User: The target is a putative SnoaL-like aldol condensation-catalyzing enzyme from Streptomyces.

Target sequence: MSTPEQNRELVLTAFDTLFGKRDYEAAQEFWSEDYRQHSRHIPPGREGLFDLVRALPATLRYDNQLAVAEGDYVMLYGRYSGTGDAAAVVADVVHVENGRLTEHWDVWEDEASRAESASGLPMFGDHFPPDRAG

Starting antibody Fv, numbered sequentially along each chain: VH: EVQLVESGGGLVQPGGSLKLSCAASGFTLSDYIMNWVRQAPGKGLEWVARITSKSSKYDTYYADSVKDRFTISRDDSKNTAYLQMNNLKTEDTAVYYCAREVQTDAYVYIYWGQGTLVTVSS VL: QTVVTQEPSLTVSPGGTVTLTCGSSTGRSFFLALANWVQQKPGQAPRGLIGSASNKFSGTPARFSGSLLGGKAALTLSGVQPEDEAEYYCLLPGAVDLVFGGGTKLTVL

This is the structural model for those sequences.
Amino acid sequence: MSTPEQNRELVLTAFDTLFGKRDYEAAQEFWSEDYRQHSRHIPPGREGLFDLVRALPATLRYDNQLAVAEGDYVMLYGRYSGTGDAAAVVADVVHVENGRLTEHWDVWEDEASRAESASGLPMFGDHFPPDRAG
Amino acid sequence: EVQLVESGGGLVQPGGSLKLSCAASGFTLSDYIMNWVRQAPGKGLEWVARITSKSSKYDTYYADSVKDRFTISRDDSKNTAYLQMNNLKTEDTAVYYCAREVQTDAYVYIYWGQGTLVTVSS
Amino acid sequence: QTVVTQEPSLTVSPGGTVTLTCGSSTGRSFFLALANWVQQKPGQAPRGLIGSASNKFSGTPARFSGSLLGGKAALTLSGVQPEDEAEYYCLLPGAVDLVFGGGTKLTVL
């Protein structure tokens, strides 16, 4: 039986393996064969997730700002970048069972530049991205 | 030479059936996501059906307008994809294209066949 | 339901420059990186020009370029030729489908 802390570390390692290293053979050991998606953007199943990542540019990058675990759930606040115009700031929720990622939800928003920010404060980290005009 | 050649179109009455073929050459069809896309006369392109690659277990998906009437399938020994169309309606009249999704390690490209005409009228 | 939006028609003089745009109703520019641009001339099958927003197919003339611009996918023609008169579709591979824009009819006058 894994602790919340173990679940947090497992999910962070899984995300680095898939999105950082793009090591799909290794990633198969983290994602369950019965893995289910609730994302509006990801094709169904483990294979759908891996296919989406393969289709994205090789410059794809994931940066994590916060990961918290409660029971068998891990919630991550992160940033996906390297695909072109705006990066995405994403809340990911992952369910863990038997040492594997079994189910996933997300909420996506385009990262605001300074010009787009109502508050004058960045959505991620300490710095705004460059303005999109160029 | 990589090619996609559609066949099996023709004139059919409402309520009838047709089976379209998409013969592939120059590549192994089972490695790719395949789609059927149609274009009614004077209209734009409309997605119809998808069958996924071997690694994704050949899962199938359909537009709401054709669900339960059309079936996408494949025969790997013939390197050919199919669209079985049943209970055809006049609004199914279109040129039908098969389209190959090529997914590299950084890019997605969509390649098209030449199309086959299906006319549904009394 | 994702809707892909394109200008219905545009006109450009020979030698001119024109930019066609492709927007998504979800507003998520991140996935516009998958956009494909397709040319279709009257009576012909569609022909791929650009994959994954900016990568040219083999045989796409140098005057065509793709980019992401202001939260949209963009197809720019610099030095337009009469043979570029065609309909241009943007499409986004979705989770389970392909989503097409309505197409832009480009007239070269």
């Amino acid at each position: 039986m894994s602790t919340p802390e173990q679940n947090r570390e497992l999910v962070l390692t899984a995300f680095d393996t898939l999105f950082g290293k793009r090591d799909y053979e290794a990633a198969q050991e983290f994602w369950s064969e019965d893995y289910r998606q609730h994302s509006r953007h990801i094709p169904p199943g483990r294979e759908g997730l891996f296919d989406l990542v393969r289709a994205l540019p090789a410059t794809l990058r994931y940066d994590n700002q916060l990961a918290v675990a409660e029971g068998d759930y891990v919630m991550l606040y992160g940033r996906y970048s390297g695909t072109g115009d705006a990066a995405a700031v994403v809340a990911d929720v992952v369910h863990v069972e038997n040492g594997r990622l079994t189910e996933h939800w997300d909420v996506w928003e385009d990262e605001a530049s300074r010009a787009e920010s109502a508050s004058g404060l960045p959505m991620f980290g300490d710095h705004f991205p460059p303005d999109r005009a160029g | 030479e990589v090619q996609l050649v559609e066949s099996g179109g023709g004139l059919v009455q409402p309520g009838g059936s047709l089976k379209l073929s998409c013969a592939a050459s120059g590549f192994t069809l089972s490695d790719y996501i395949m789609n059927w896309v149609r274009q009614a006369p004077g209209k734009g392109l409309e997605w119809v059906a998808r069958i996924t690659s071997k690694s994704s277990k050949y899962d199938t998906y359909y537009a709401d307008s054709v669900k339960d009437r059309f079936t996408i399938s494949r025969d790997d020994s013939k390197n050919t994809a199919y669209l079985q169309m049943n209970n055809l309606k006049t609004e199914d009249t279109a040129v039908y294209y098969c389209a190959r999704e090529v997914q590299t390690d950084a890019y997605v490209y969509i390649y098209w066949g030449q199309g086959t005409l299906v006319t549904v009228s009394s | 339901q994702t809707v892909v939006t394109q200008e219905p028609s545009l006109t450009v003089s020979p030698g001119g420059t024109v930019t066609l745009t492709c927007g998504s109703s979800t507003g998520r520019s991140f996935f516009l990186a998958l956009a494909n641009w397709v040319q279709q001339k009257p009576g012909q099958a569609p022909r791929g020009l650009i994959g994954s927003a900016s990568n040219k197919f083999s045989g796409t003339p140098a005057r065509f370029s793709g980019s992401l611009l202001g939260g949209k996918a963009a197809l720019t023609l610099s030095g337009v030729q009469p043979e570029d008169e065609a309909e241009y579709y943007c499409l986004l591979p979705g989770a389970v489908d392909l989503v097409f824009g309505g197409g832009t009819k480009l007239t070269v006058l």

Reply: Every structure and binding effect here is predicted, not measured.

User: What happens with VL threonine 26 to isoleucine plus VL serine 29 to valine?

Reply: Predicted binding is far weaker. Originally, VL Thr26 grazes target Arg40, and VL Ser29 hydrogen-bonds to target Asp110 through both backbone and side chain. The mutant cannot be placed reliably. Losing the serine hydroxyl may matter, but neither swap is isolated.

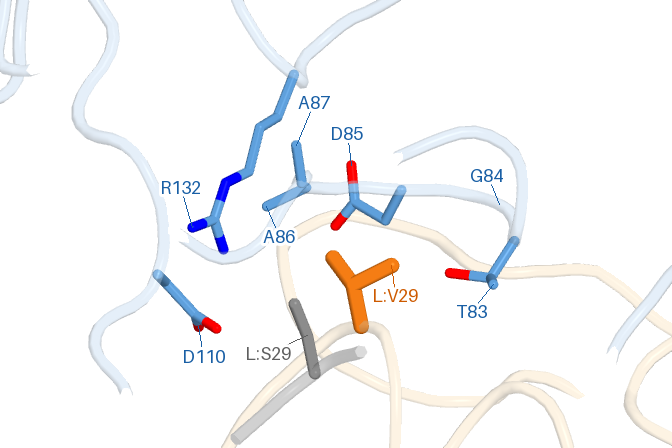
VL serine 29 to valine, overlaid on the earlier pose near target Asp85 and Asp110, with the old side chain gray, the new orange and target residues blue. Here and below, any dashes link polar atoms that lie close in one sampled model; the discussion ignores those that don't recur across predictions.

User: And VL phenylalanine 30 to asparagine with VL valine 96 to alanine?

Reply: This mutant badly underperforms the start in silico. VL Phe30 nestles among target Leu56, Leu60, Tyr80, Thr83, Ala88 and Trp108, while VL Val96 rests against target Pro44. No dependable pose emerges afterward, plausibly because both swaps remove hydrophobic surface.

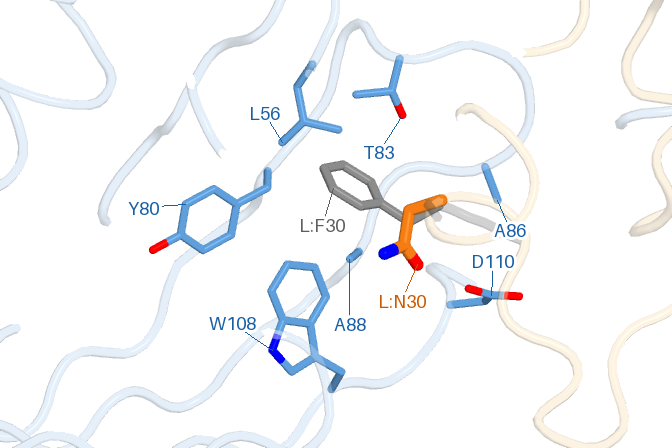
VL phenylalanine 30 to asparagine, overlaid on the earlier pose near target Leu56, Tyr80 and Trp108.

User: What about VL serine 29 to arginine alone?

Reply: It is predicted to bind far more weakly than the start. The serine's hydrogen bonds to target Asp110 give way to an uncertain pose. Arginine could pair with aspartate in principle, so the likely problem is fitting its long side chain.

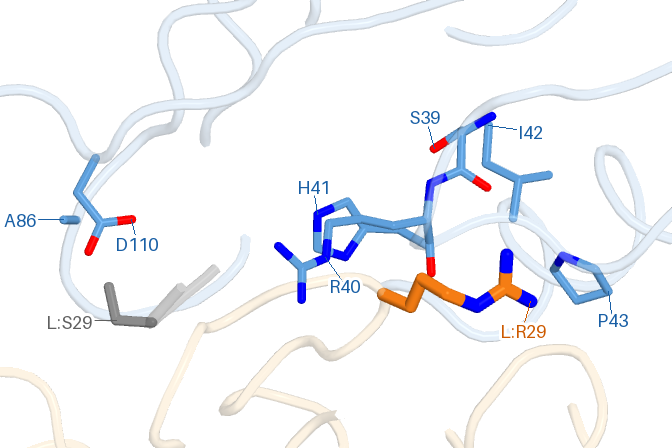
VL serine 29 to arginine, overlaid on the earlier pose near target His41 and Asp110.

User: How does VH aspartate 105 to tyrosine fare?

Reply: The swap is predicted to diminish binding sharply. VH Asp105, in CDR-H3, only brushes target Arg22 and Arg54, and the mutant has no reliable placement. An acid may suit those arginines better than a bulky ring, though such faint contacts explain little.

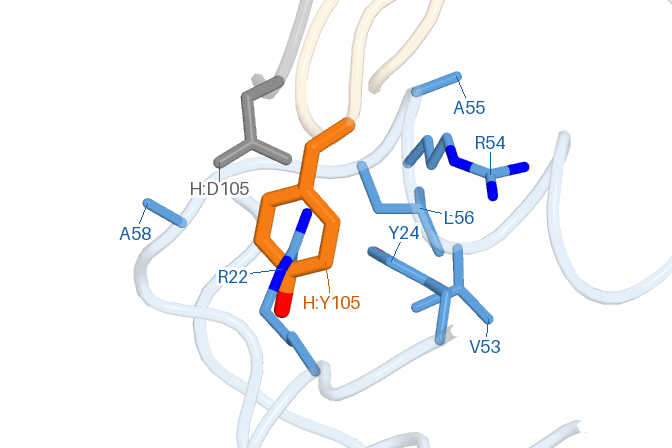
VH aspartate 105 to tyrosine, overlaid on the earlier pose near target Arg22, Tyr24 and Arg54.

User: And VH glutamine 103 to isoleucine?

Reply: It is predicted to boost binding greatly, and this mutant becomes the current lead. The CDR-H3 glutamine lies against target Asp51 and Ala55; isoleucine keeps both and adds target Arg54. Nearby, VH Asp105 gains a salt bridge to target Arg22, plus a hydrogen bond and packing with target Tyr24. VH Ala106 loses target Pro57, and VL Phe30 loses target Leu56. The branched nonpolar side chain may seat its loop better against the target helix.

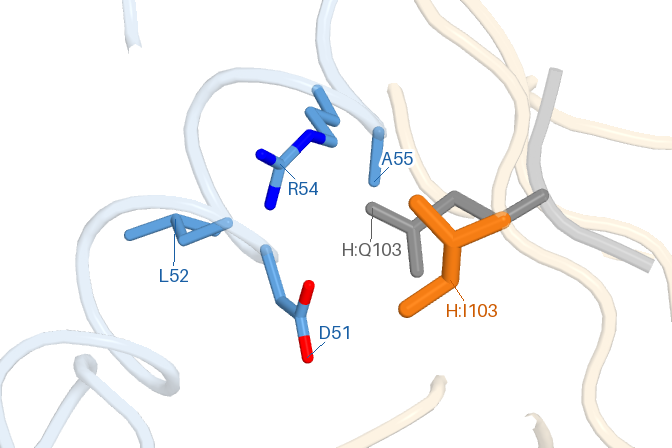
VH glutamine 103 to isoleucine beside target Asp51, Arg54 and Ala55.

User: What about VL phenylalanine 30 to isoleucine with VL phenylalanine 31 to aspartate?

Reply: Predicted binding is much weaker than the current lead's. These CDR-L1 rings share target Trp108, and VL Phe31 also meets target His41 and Leu52. The mutant's pose is uncertain; shrinking one ring and replacing the other with a charge probably suits this largely nonpolar patch poorly.

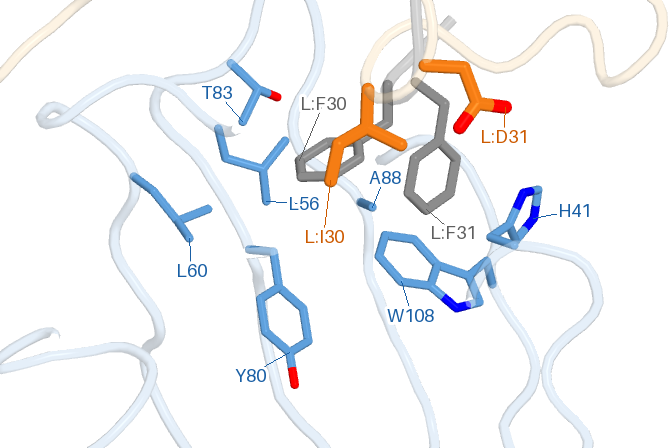
VL phenylalanine 30 to isoleucine and phenylalanine 31 to aspartate near target His41, Tyr80 and Trp108.

User: Suppose the swaps are VL phenylalanine 30 to leucine and VL phenylalanine 31 to valine?

Reply: That pair also underperforms heavily in silico. The aromatic contacts around target Trp108 have no trustworthy replacement, suggesting that hydrophobicity is insufficient without suitable size and shape.

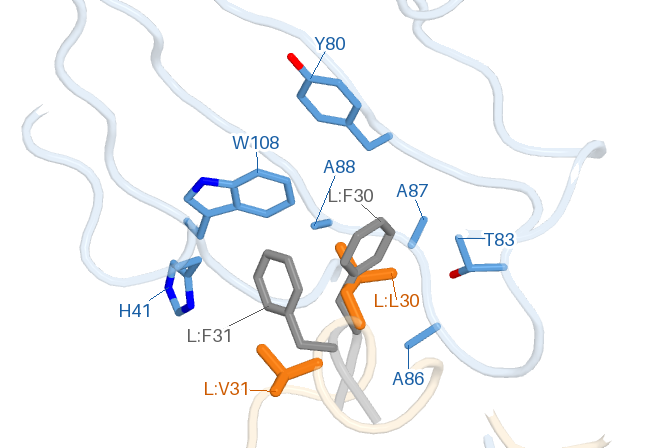
VL phenylalanine 30 to leucine and phenylalanine 31 to valine, overlaid on the earlier pose near target His41, Tyr80 and Trp108.

User: What comes of VH serine 55 to lysine with VH tyrosine 107 to glycine?

Reply: The mutant is predicted to bind more tightly, so both swaps join the current lead. In CDR-H2, VH Ser55 skims target Glu47, whereas lysine settles against that acid, despite the like charge of target Arg54 nearby. VH Tyr107 has a backbone hydrogen bond with target Arg54, while glycine only grazes it and target Ala55. VL Phe30 gains target Leu56 and Leu60, VL Leu34 gains target Leu52, and VH Asp105 loses packing against target Tyr24. Charge pairing or loop flexibility could be responsible.

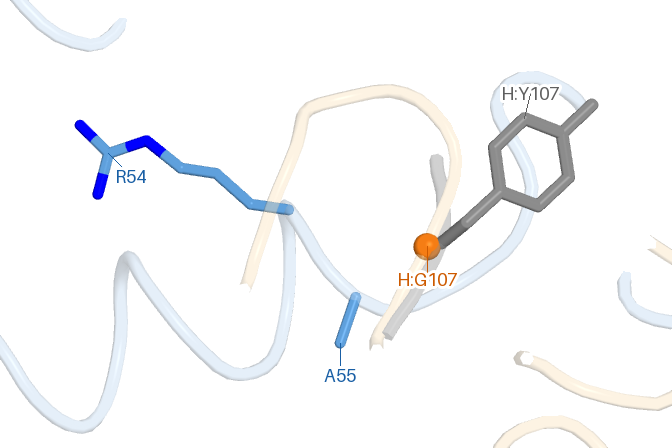
VH tyrosine 107 to glycine beside target Arg54 and Ala55.

User: And VL phenylalanine 30 to histidine?

Reply: Predicted binding is far weaker. Phenylalanine fills the pocket around target Tyr80 and Trp108, but histidine holds no consistent contact, perhaps being too small and polar. The pose shifts, and although VL Phe31 gains target Leu56, VH Asp105 loses its salt bridge and VL Ser29 its backbone hydrogen bond.

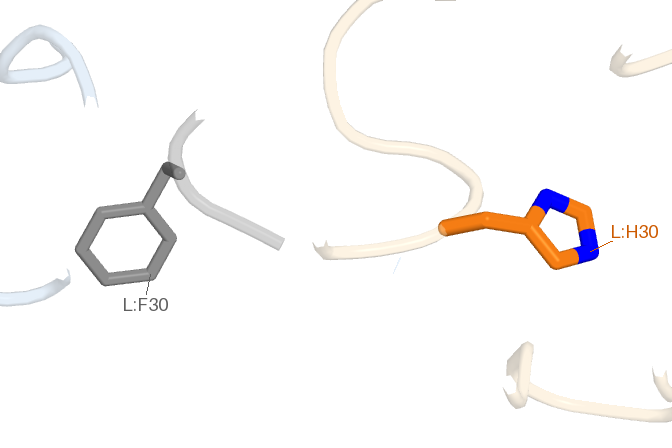
VL phenylalanine 30 to histidine, with the old binder overlaid on the new pose.

User: How about VL serine 29 to methionine plus VL leucine 34 to tyrosine?

Reply: Together they are predicted to diminish binding severely. In the current lead, the VL Ser29 backbone bonds to target Asp110, and VL Leu34 lies against target Leu52, Ala55 and Leu56. The mutant's placement is unresolved; either larger side chain might crowd the interface.

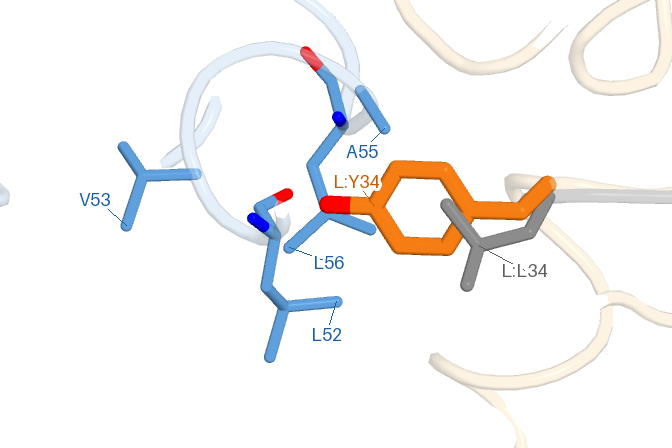
VL leucine 34 to tyrosine, overlaid on the earlier pose near target Leu52, Ala55 and Leu56.

User: And VH aspartate 105 to glutamine with VL phenylalanine 30 to isoleucine?

Reply: This mutant is predicted to bind much more weakly. It removes both the charge that pairs with target Arg22 and the ring that fills the pocket, and no reliable pose results. Either loss could contribute.

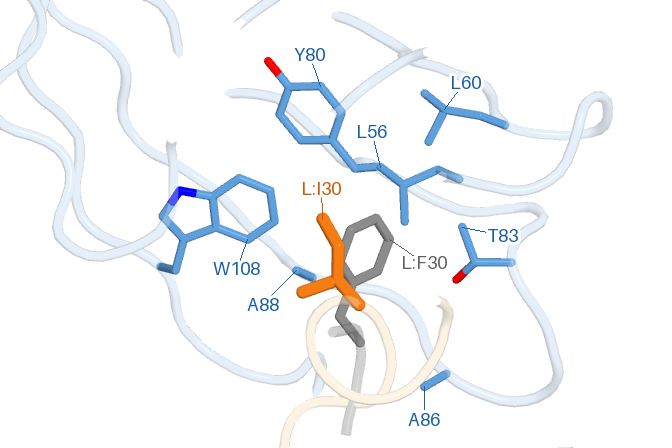
VL phenylalanine 30 to isoleucine, overlaid on the earlier pose near target Leu60, Tyr80 and Trp108.

User: What does VL phenylalanine 30 to isoleucine do alone?

Reply: It underperforms in silico, though less severely. Isoleucine keeps target Tyr80, Thr83, Ala88 and Trp108 but loses target Leu56, Leu60 and Ala87, apparently underfilling the pocket. The milder drop suggests that the VH Asp105 swap adds its own cost in the previous mutant.

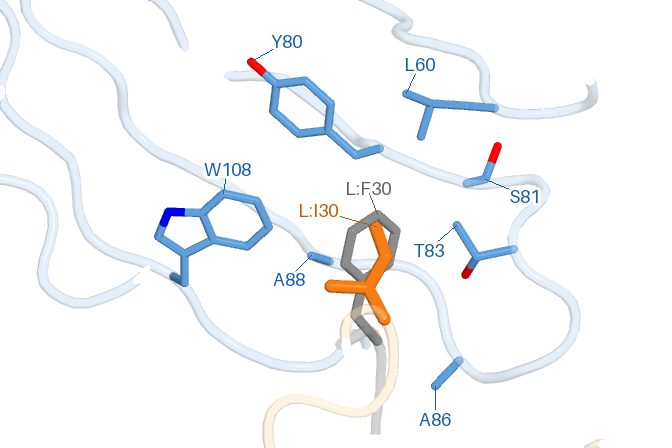
VL phenylalanine 30 to isoleucine among target Tyr80, Thr83 and Trp108.

User: What about VH valine 108 to serine with VL glycine 27 to methionine?

Reply: Predicted binding is essentially unchanged, and neither swap is kept. Serine contacts target Ala55 as valine does, while methionine loses the glycine's faint touch on target Asp110. Elsewhere, VL Ala33 gains target Thr83, VL Ala95 loses target Ile42, and VL Arg28 loses its hydrogen bond to target Trp108. These changes may balance out.

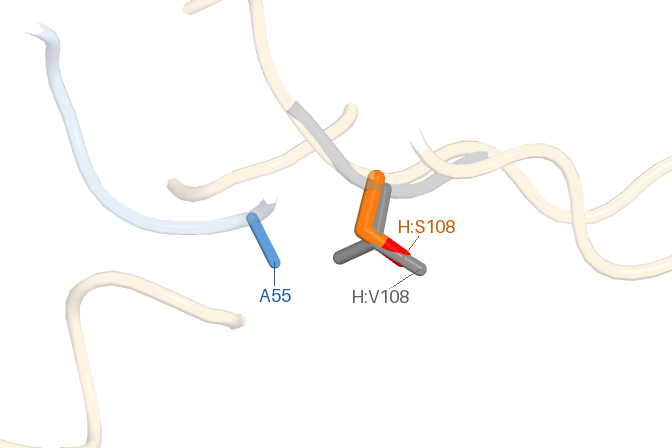
VH valine 108 to serine beside target Ala55.

User: And VL phenylalanine 30 to valine with VL phenylalanine 31 to methionine?

Reply: The pair is predicted to bind far more weakly. Valine meets target His41, Leu56 and Trp108 but misses much of the pocket, including target Leu60 and Tyr80. Methionine merely brushes target His41, losing target Leu52 and Trp108. Broad rings again seem to fit better.

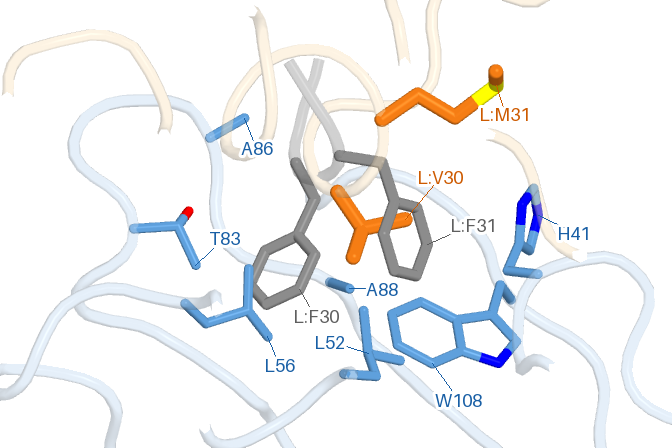
VL phenylalanine 30 to valine and phenylalanine 31 to methionine near target His41, Leu56 and Trp108.

User: How about VH threonine 104 to glutamate with VL arginine 28 to serine?

Reply: This mutant outperforms the current lead in silico and replaces it. VH position 104 only skims target Arg54 and Ala55, before and after. VL Arg28 contacts target His41 and Trp108, hydrogen-bonding to the latter's backbone; serine retains the tryptophan packing and bonds to target Asp110 instead. VL Ala33 and Leu68 gain target Thr83, and VL Gly71 bonds to target Asp85, while VL Ala95 loses target His41. Serine may let CDR-L1 settle better, and glutamate may complement target Arg54, but their effects cannot be separated.

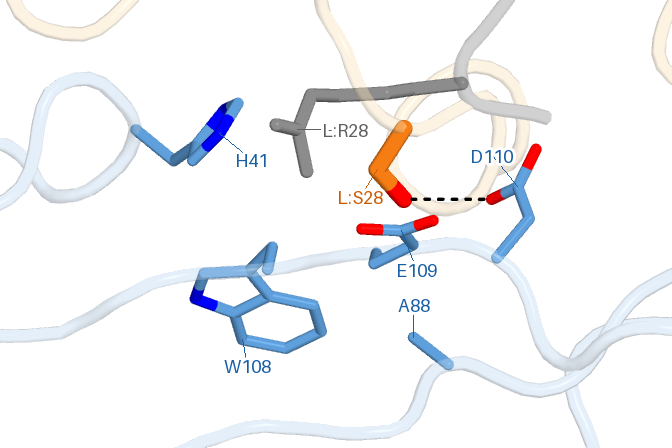
VL arginine 28 to serine near target His41, Trp108 and Asp110.

User: Which design is best overall?

Reply: That last mutant, whose predicted binding is far stronger than the start's. It carries VH Lys55, Ile103, Glu104 and Gly107, plus VL Ser28. In its confidently modelled interface, VH Lys55 forms a salt bridge with target Glu47, and the VH Ala106 and Gly107 backbones bond to that of target Arg54.

Final sequence: VH: EVQLVESGGGLVQPGGSLKLSCAASGFTLSDYIMNWVRQAPGKGLEWVARITSKKSKYDTYYADSVKDRFTISRDDSKNTAYLQMNNLKTEDTAVYYCAREVIEDAGVYIYWGQGTLVTVSS VL: QTVVTQEPSLTVSPGGTVTLTCGSSTGSSFFLALANWVQQKPGQAPRGLIGSASNKFSGTPARFSGSLLGGKAALTLSGVQPEDEAEYYCLLPGAVDLVFGGGTKLTVL

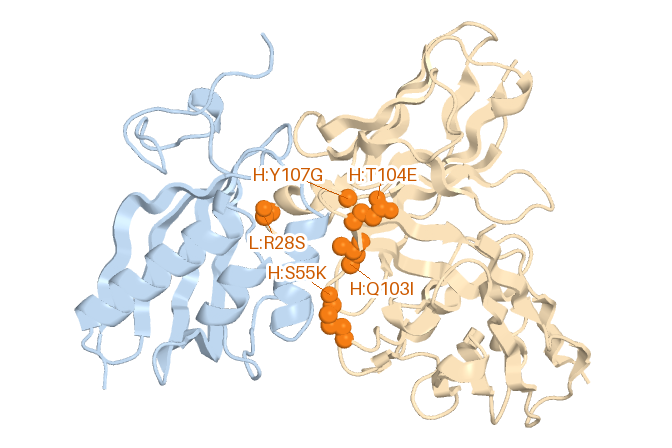
The final complex, with the target pale blue, the binder pale orange and side chains differing from the start as orange spheres.

User: So what does this target want from a binder?

Reply: The predictions favor phenylalanines at VL 30 and 31 around target Trp108, small hydrogen-bonding serines at VL 29 and possibly 28 beside target Asp110, and probably leucine at VL 34. On VH, they favor nonpolar isoleucine at 103 against the target helix and an acid at 105 facing target Arg22. VH Lys55 with Gly107, and VH Glu104 with VL Ser28, are supported only as pairs. They disfavor shrinking the CDR-L1 rings or making them polar, adding bulk at VL 29, and removing the charge at VH 105.